Substitutions in a minibinder against a plant lipocalin

The target is a lipocalin/cytosolic fatty-acid binding domain-containing protein from Mesangiospermae.

Target sequence: MTTQKKEKEVVKDLDLERYMGRWYEIASFPSIFQPKNGVDTRATYTLNPDGTVDVLNETWNSGKRAFIQGSAYKTDPKSDEAKFKVKFYVPPFLPIIPVTGDYWVLYIDPKYQHAVIGQASRSYLWILSRTAHVEEETYKQLLEKAVEEGYDVSKLQKTPQSDTPPESNAAPDDTKDQMLK

Starting binder: MTKAEVDEGFQMFIDQAELYLEDLADGIREAQQRFRDDPDLDDGSDDLDNYAFNVFTQLSYLLMFARDAAEERQ

All structures here are computed, and every verdict on binding rests on a predicted interface score, with nothing measured.

The first mutant combines Phe53Ala, Leu62Phe, Leu63Ile and Arg67Ile in the binder's third helix, and is inferior to the starting design by the score. Binder Phe53 lies against target Val86, Phe88 and Val99 through Gly101, a surface alanine is too small to cover. That is a plausible cost, but the mutant cannot be placed reliably, and the other substitutions also disturb contacts, at target Phe33, Pro35 and Phe93.

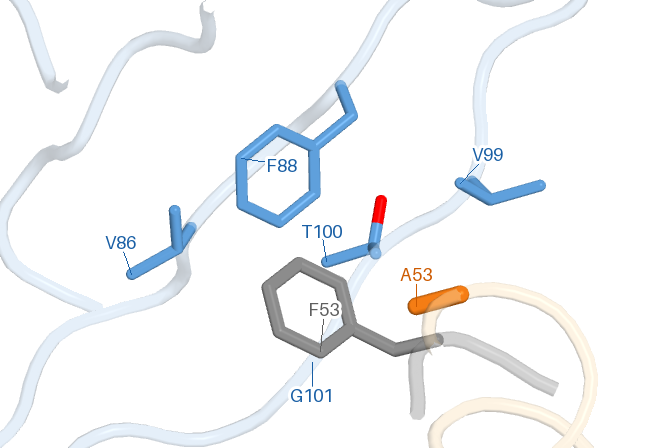
Phe53Ala beside target Val86, Phe88 and Val99, with the old side chain gray, the new one orange and target residues blue. In every panel, a dashed line is a polar contact in that particular model; the description keeps to bonds found in a majority of the models.

Asp46Glu, Asp49Tyr, Tyr51Leu and Phe56Leu together also score as inferior to the start, with no dependable pose. Glutamate preserves the binder's negative charge near target Asp102, while leucine offers target Val90 and Val99 less surface than Phe56 does. Binder positions 49 and 51 make only glancing contacts to begin with.

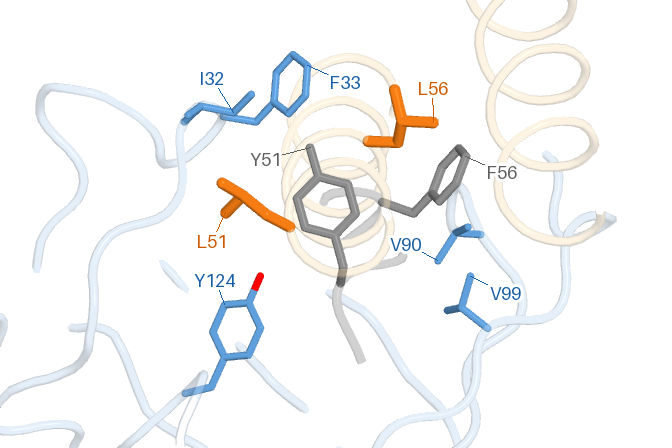
Phe56Leu and Tyr51Leu, overlaid on the earlier pose, near target Ile32, Val90, Val99 and Tyr124.

Pairing Asp49Ile with Arg67Lys gives an inferior score and an uncertain placement. Binder Asp49 just grazes target Thr100, whereas Arg67 rests on target Phe93. Lysine keeps the charge but lacks the flat guanidinium group that suits an aromatic ring, which may matter here.

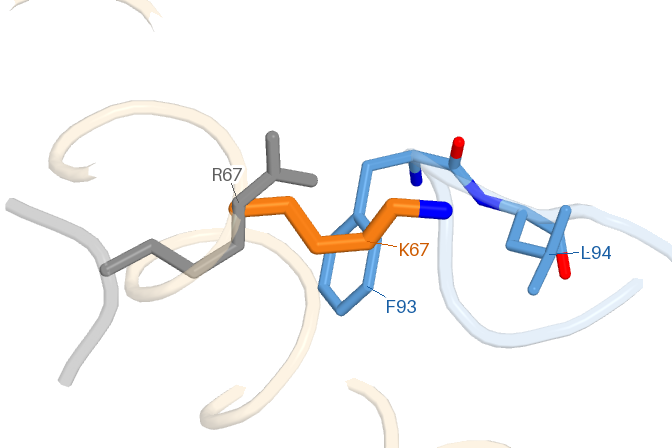
Arg67Lys, overlaid on the earlier pose, near target Phe93 and Leu94.

With Asn54Met and Tyr61Lys, the binder is inferior by the score. In the start, Asn54 touches target Tyr124, and Tyr61 spreads across target Pro35, Thr59 and Ala66 through Ile68. A flexible, charged chain is probably a poor replacement for that ring, although there is no trustworthy pose to confirm it.

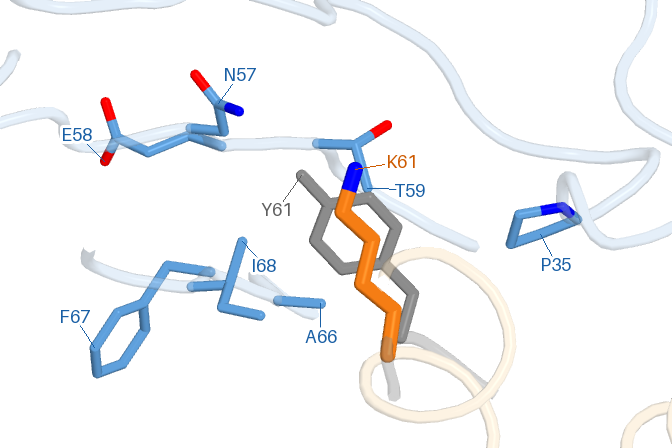
Tyr61Lys among target Pro35, Thr59, Ala66, Phe67 and Ile68.

Met1Ile and Glu5Val, at the binder's amino terminus, make a mutant that is far superior by the score and becomes the running best. Neither original residue has a steady contact, and the replacements only brush target Pro98 and Ile97, respectively. Further along the first helix, however, binder Met12 now meets target Ile96 and Ile97, and binder Phe13 meets target Val90. The more hydrophobic end may help seat this helix on the target's greasy surface.

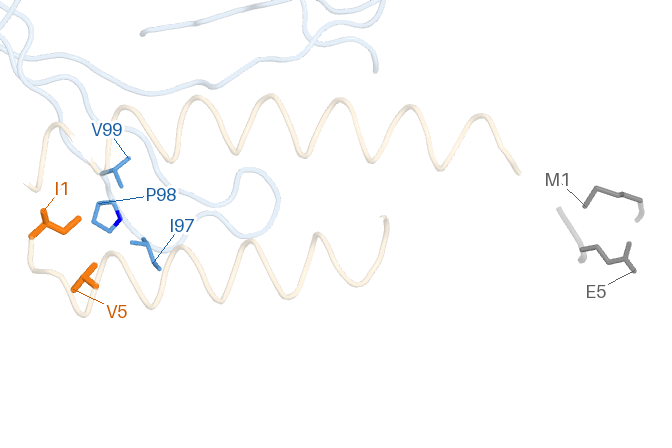
Met1Ile and Glu5Val near target Ile97, Pro98 and Val99, with the old binder overlaid on the new pose.

Against this running best, the combination of Phe10Leu, Phe56Tyr, Leu59Lys and Leu63Phe scores as far inferior, and its docking is unresolved. All four original residues make nonpolar contacts: binder Phe10 and Leu59 with target Phe33, Phe56 with target Val90, and Leu63 with target Phe93. Introducing a charge and a hydroxyl there could carry a desolvation cost.

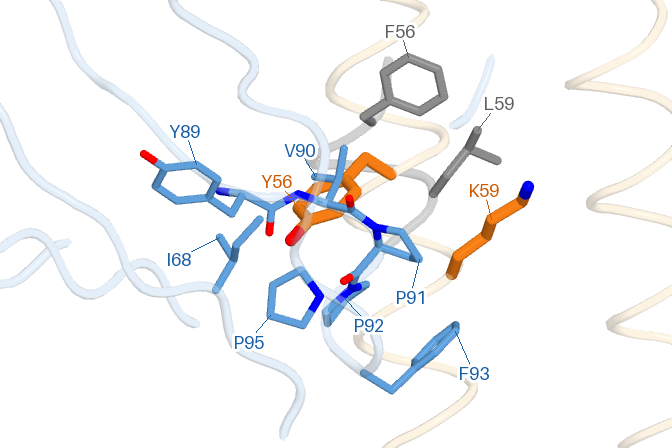
Phe56Tyr and Leu59Lys, overlaid on the earlier pose, near target Ile68, Val90, Pro91 and Phe93.

A mutant carrying Asn50Asp, Ala52Ser, Phe56Tyr and Arg67Asn is far inferior by the score. Binder Asn50 hydrogen-bonds to the side chain and backbone of target Asp102; aspartate would remove the donor and set acid against acid. The other substitutions alter residues beside target Val99, Val90 and Phe93, so without a credible pose, repulsion is only one candidate explanation.

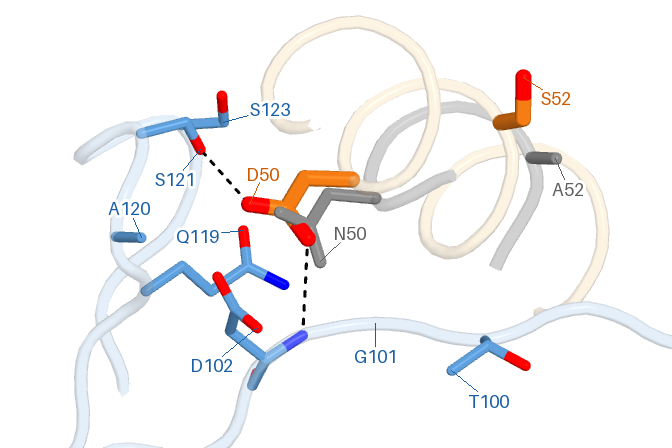
Asn50Asp and Ala52Ser near target Thr100, Gly101, Asp102 and Gln119.

Val55Ala, Phe56Ser, Ser60Asp and Leu62Phe yield a far inferior score and no settled binding mode. The first two strip away binder surface that covers target Phe33 and Val90. The third puts a carboxylate where serine meets target Pro92, and the fourth adds bulk by target Phe33 and Pro35. Any of these could spoil the fit.

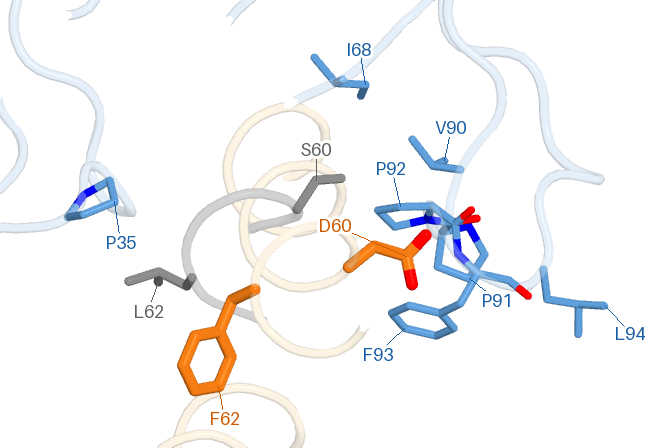
Ser60Asp and Leu62Phe, overlaid on the earlier pose, near target Pro35, Pro92 and Phe93.

The pair Asp38Asn and Asp68Ala is far inferior by the score, with the binder's position left in doubt. Binder Asp38 sits in a loop with no regular target contact, and Asp68 only skims target Lys64 and Arg65. Losing two negative charges may contribute, but such sparse contacts do not explain so large a drop.

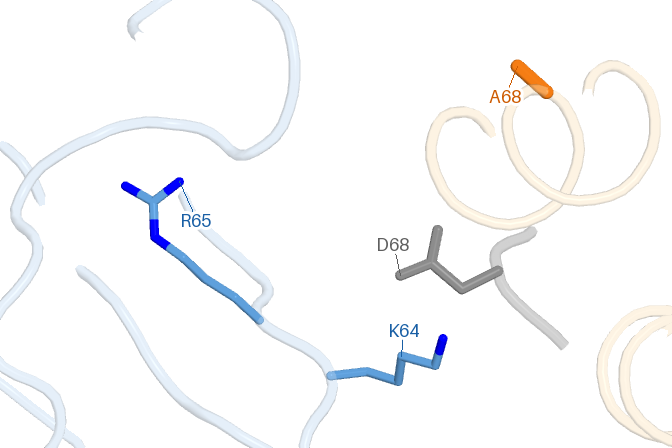
Asp68Ala, overlaid on the earlier pose, beside target Lys64 and Arg65.

Combining Asn54Val with Arg67Leu produces a far inferior score. The original binder residues lie on target Tyr124 and Phe93, respectively, and the replacements cannot be located with confidence. An aromatic neighbor need not favor an aliphatic partner, and valine's weak helix propensity may add to the cost.

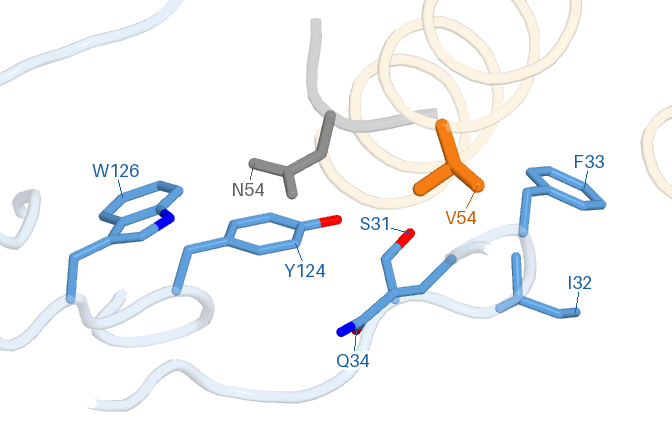
Asn54Val, overlaid on the earlier pose, near target Phe33, Tyr124 and Trp126.

Phe10Asp, Asp49His, Phe56Tyr and Met64Leu likewise score as far inferior, leaving the complex poorly defined. Aspartate replaces a binder ring that contacts target Phe33, and leucine reshapes the contact with target Ala66 and Phe67. Phe56Tyr has now appeared in three much poorer mutants, which casts suspicion on a hydroxyl near target Val90 without isolating it.

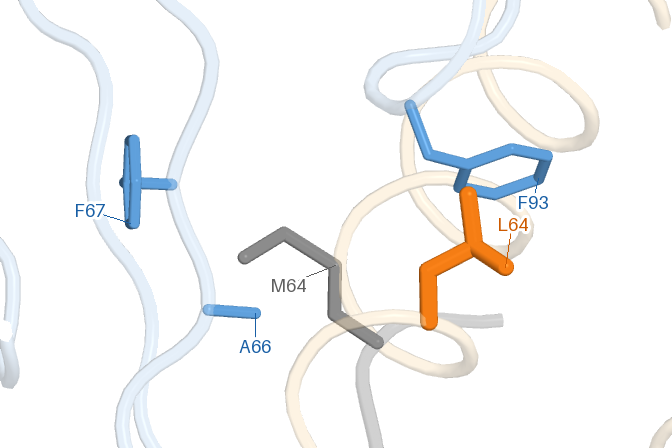
Met64Leu, overlaid on the earlier pose, near target Ala66, Phe67 and Phe93.

Glu22Pro, at the start of the binder's second helix, and Asp42Pro, in a loop, are together superior by the score and join the running best. Neither position holds a contact with the target before or after. Binder Phe56 gains target Ile97, while binder Ser60 loses target Pro92 and binder Tyr61 loses target Asn57. These exchanges hardly account for the gain; the prolines may instead stiffen the backbone in a useful conformation.

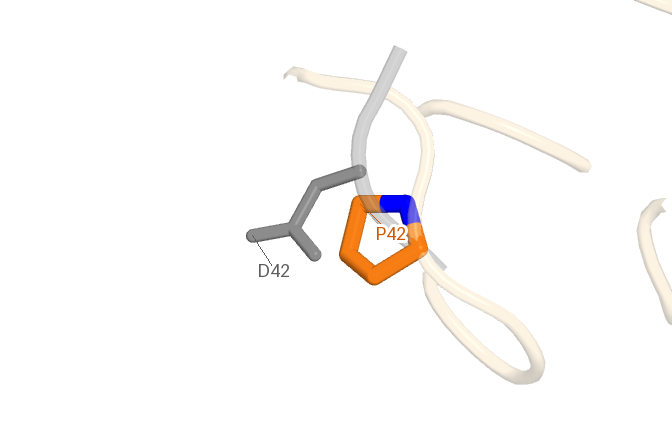
Asp42Pro, with no target residue close enough to be drawn.

By the score, Tyr61Arg with Arg67Ser is inferior to this proline-bearing design. Binder Tyr61 covers target Thr59, Ala66, Phe67 and Ile68, but arginine retains only Thr59, and serine at 67 scarcely reaches target Phe93. New contacts, including a hydrogen bond from binder Asn54 to target Gln119, apparently do not compensate. As with the earlier lysine, a basic side chain at 61 seems a poor substitute for the ring.

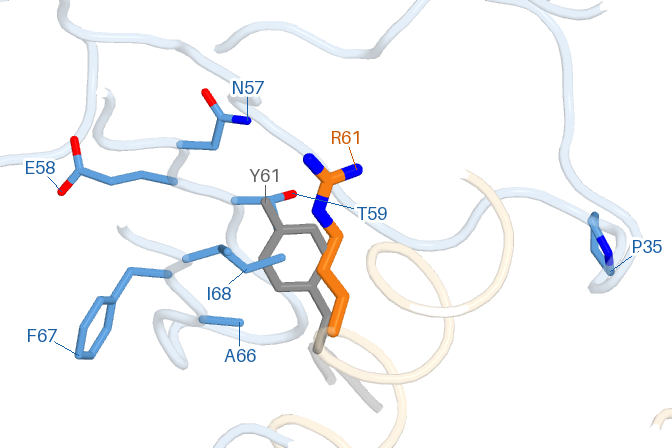
Tyr61Arg near target Thr59, Ala66, Phe67 and Ile68.

Asn50Met and Val55Met leave the score about level, and the running best stands. Binder Met50 gives up both hydrogen bonds to target Asp102, but still lies against that residue, Gln119 and Tyr124, and adds Gly101. Binder Met55 meets target Ile32 and Phe33 just as valine does. At least in this pairing, packing seems able to stand in for the hydrogen bonds.

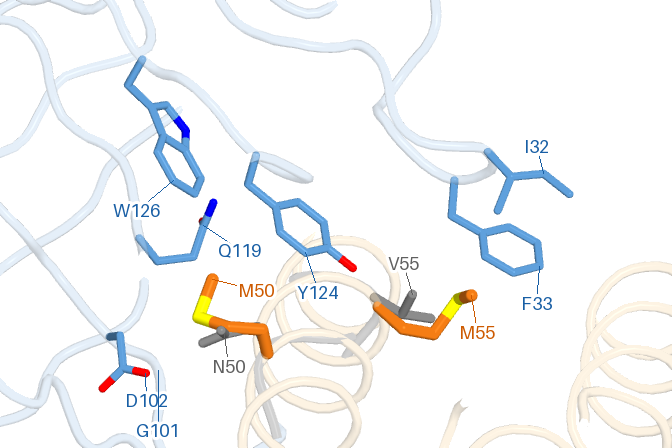
Asn50Met and Val55Met near target Ile32, Phe33, Asp102 and Tyr124.

The mutant with Thr57Tyr and Leu62Trp is inferior by the score. Binder Thr57 only grazes target Ile68 and Phe88, whereas tyrosine reaches target Pro35, Asn57, Thr59, Ala66 and Phe67. Binder position 62 leaves target Phe33 and Pro35 for Val90, Pro91, Leu94 and Leu180, and hydrogen-bonds to the target's Tyr89 backbone. The whole pose shifts, and binder Ala31, Val55 and Gln58 also lose target Phe33. The large rings appear to win their contacts at the expense of the original fit.

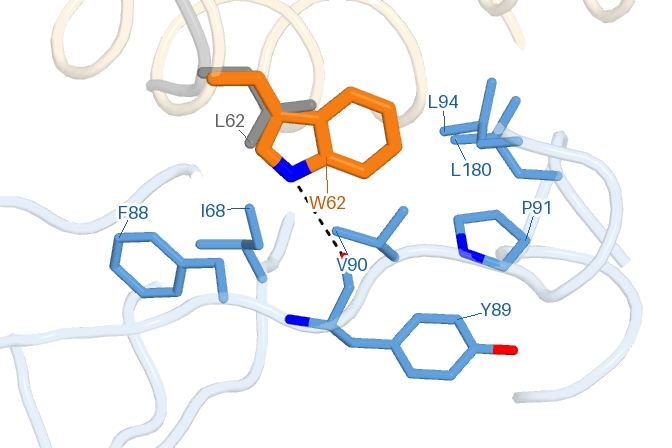
Leu62Trp near target Tyr89, Val90, Pro91 and Leu94, with the old binder overlaid on the new pose.

Leu24Ala with Met64Gly is roughly equivalent by the score and is not carried forward. Binder position 24 loses target Phe33, and position 64 trades target Ala66, Phe67, Pro92 and Phe93 for a faint touch on Phe93 alone. Other packing slips too, while binder Gln16 gains target Phe93 and binder Gln58 gains target Ser31. The contacts do not fully explain this tolerance, but neither original side chain seems indispensable.

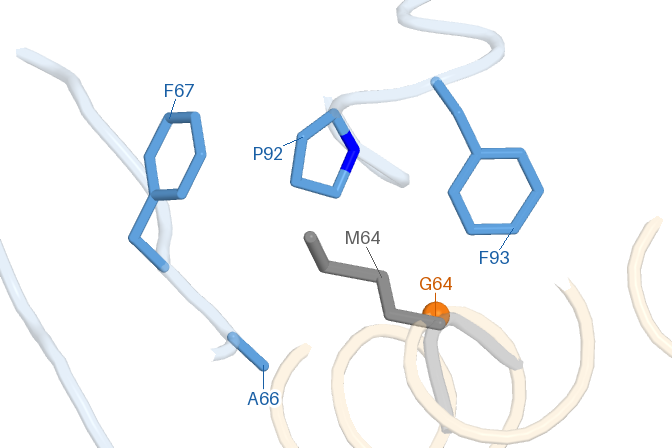
Met64Gly near target Ala66, Phe67, Pro92 and Phe93.

Glu8Leu, Leu21Asp, Asp68Ala and Ala69Glu together score as superior and become the running best. Binder Leu8 settles on target Ile97, where glutamate has no steady contact, and position 21 stays clear of the target. Binder Ala68 now lies against target Lys64, which Glu69 lightly touches. Binder Phe13 gains target Pro92, and binder Gln16 moves from target Leu94 to Pro91 and Phe93, though a few contacts are lost elsewhere. Better first-helix packing is a plausible cause. Asp68Ala also featured in a far inferior mutant, so its effect cannot be read from either combination.

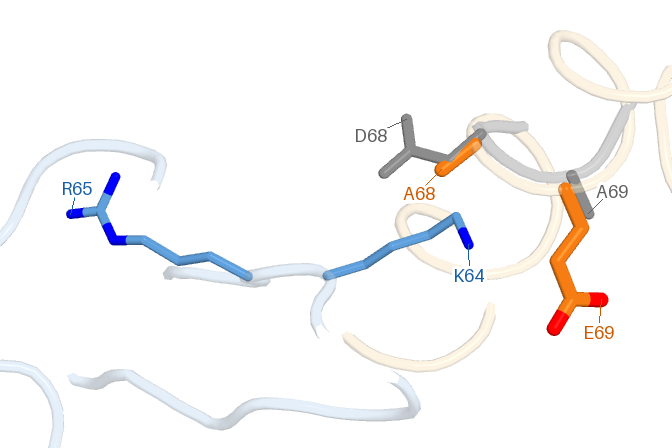
Asp68Ala and Ala69Glu beside target Lys64 and Arg65.

This design is the best overall, far superior to the start by the score, and its interface is predicted with confidence. It carries Met1Ile, Glu5Val, Glu8Leu, Leu21Asp, Glu22Pro, Asp42Pro, Asp68Ala and Ala69Glu.

Final binder: ITKAVVDLGFQMFIDQAELYDPDLADGIREAQQRFRDDPDLPDGSDDLDNYAFNVFTQLSYLLMFARAEAEERQ

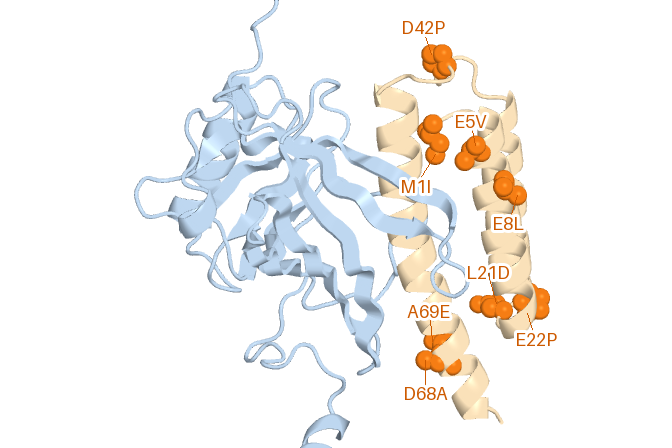
The whole final complex, with the target pale blue, the binder pale orange and side chains that differ from the start as orange spheres.

The predictions favor a largely hydrophobic third helix, supported by a first helix whose Leu8, Met12 and Phe13 cover the target stretch from Val90 to Ile97. They favor keeping binder rings at 53 against target Val86, Phe88 and Val99, at 56 against target Val90 and Val99, and at 61 against target Thr59 and Ala66 through Ile68. Medium aliphatic side chains at binder 55, 59 and 62 suit target Phe33, and binder Leu63 and Arg67 cover target Phe93. Binder Phe65 and the salt bridge from binder Glu72 to target Lys64 persist but are untested.

Near target Asp102, the predictions accept asparagine or methionine at binder 50, and away from the interface they favor the proline pair. They disfavor charged residues on the hydrophobic face, an acid at 50, replacement of Phe56 or Arg67, and large rings at 57 and 62 together. Because every mutant combines substitutions, these preferences are inferences, firmest where different combinations agree.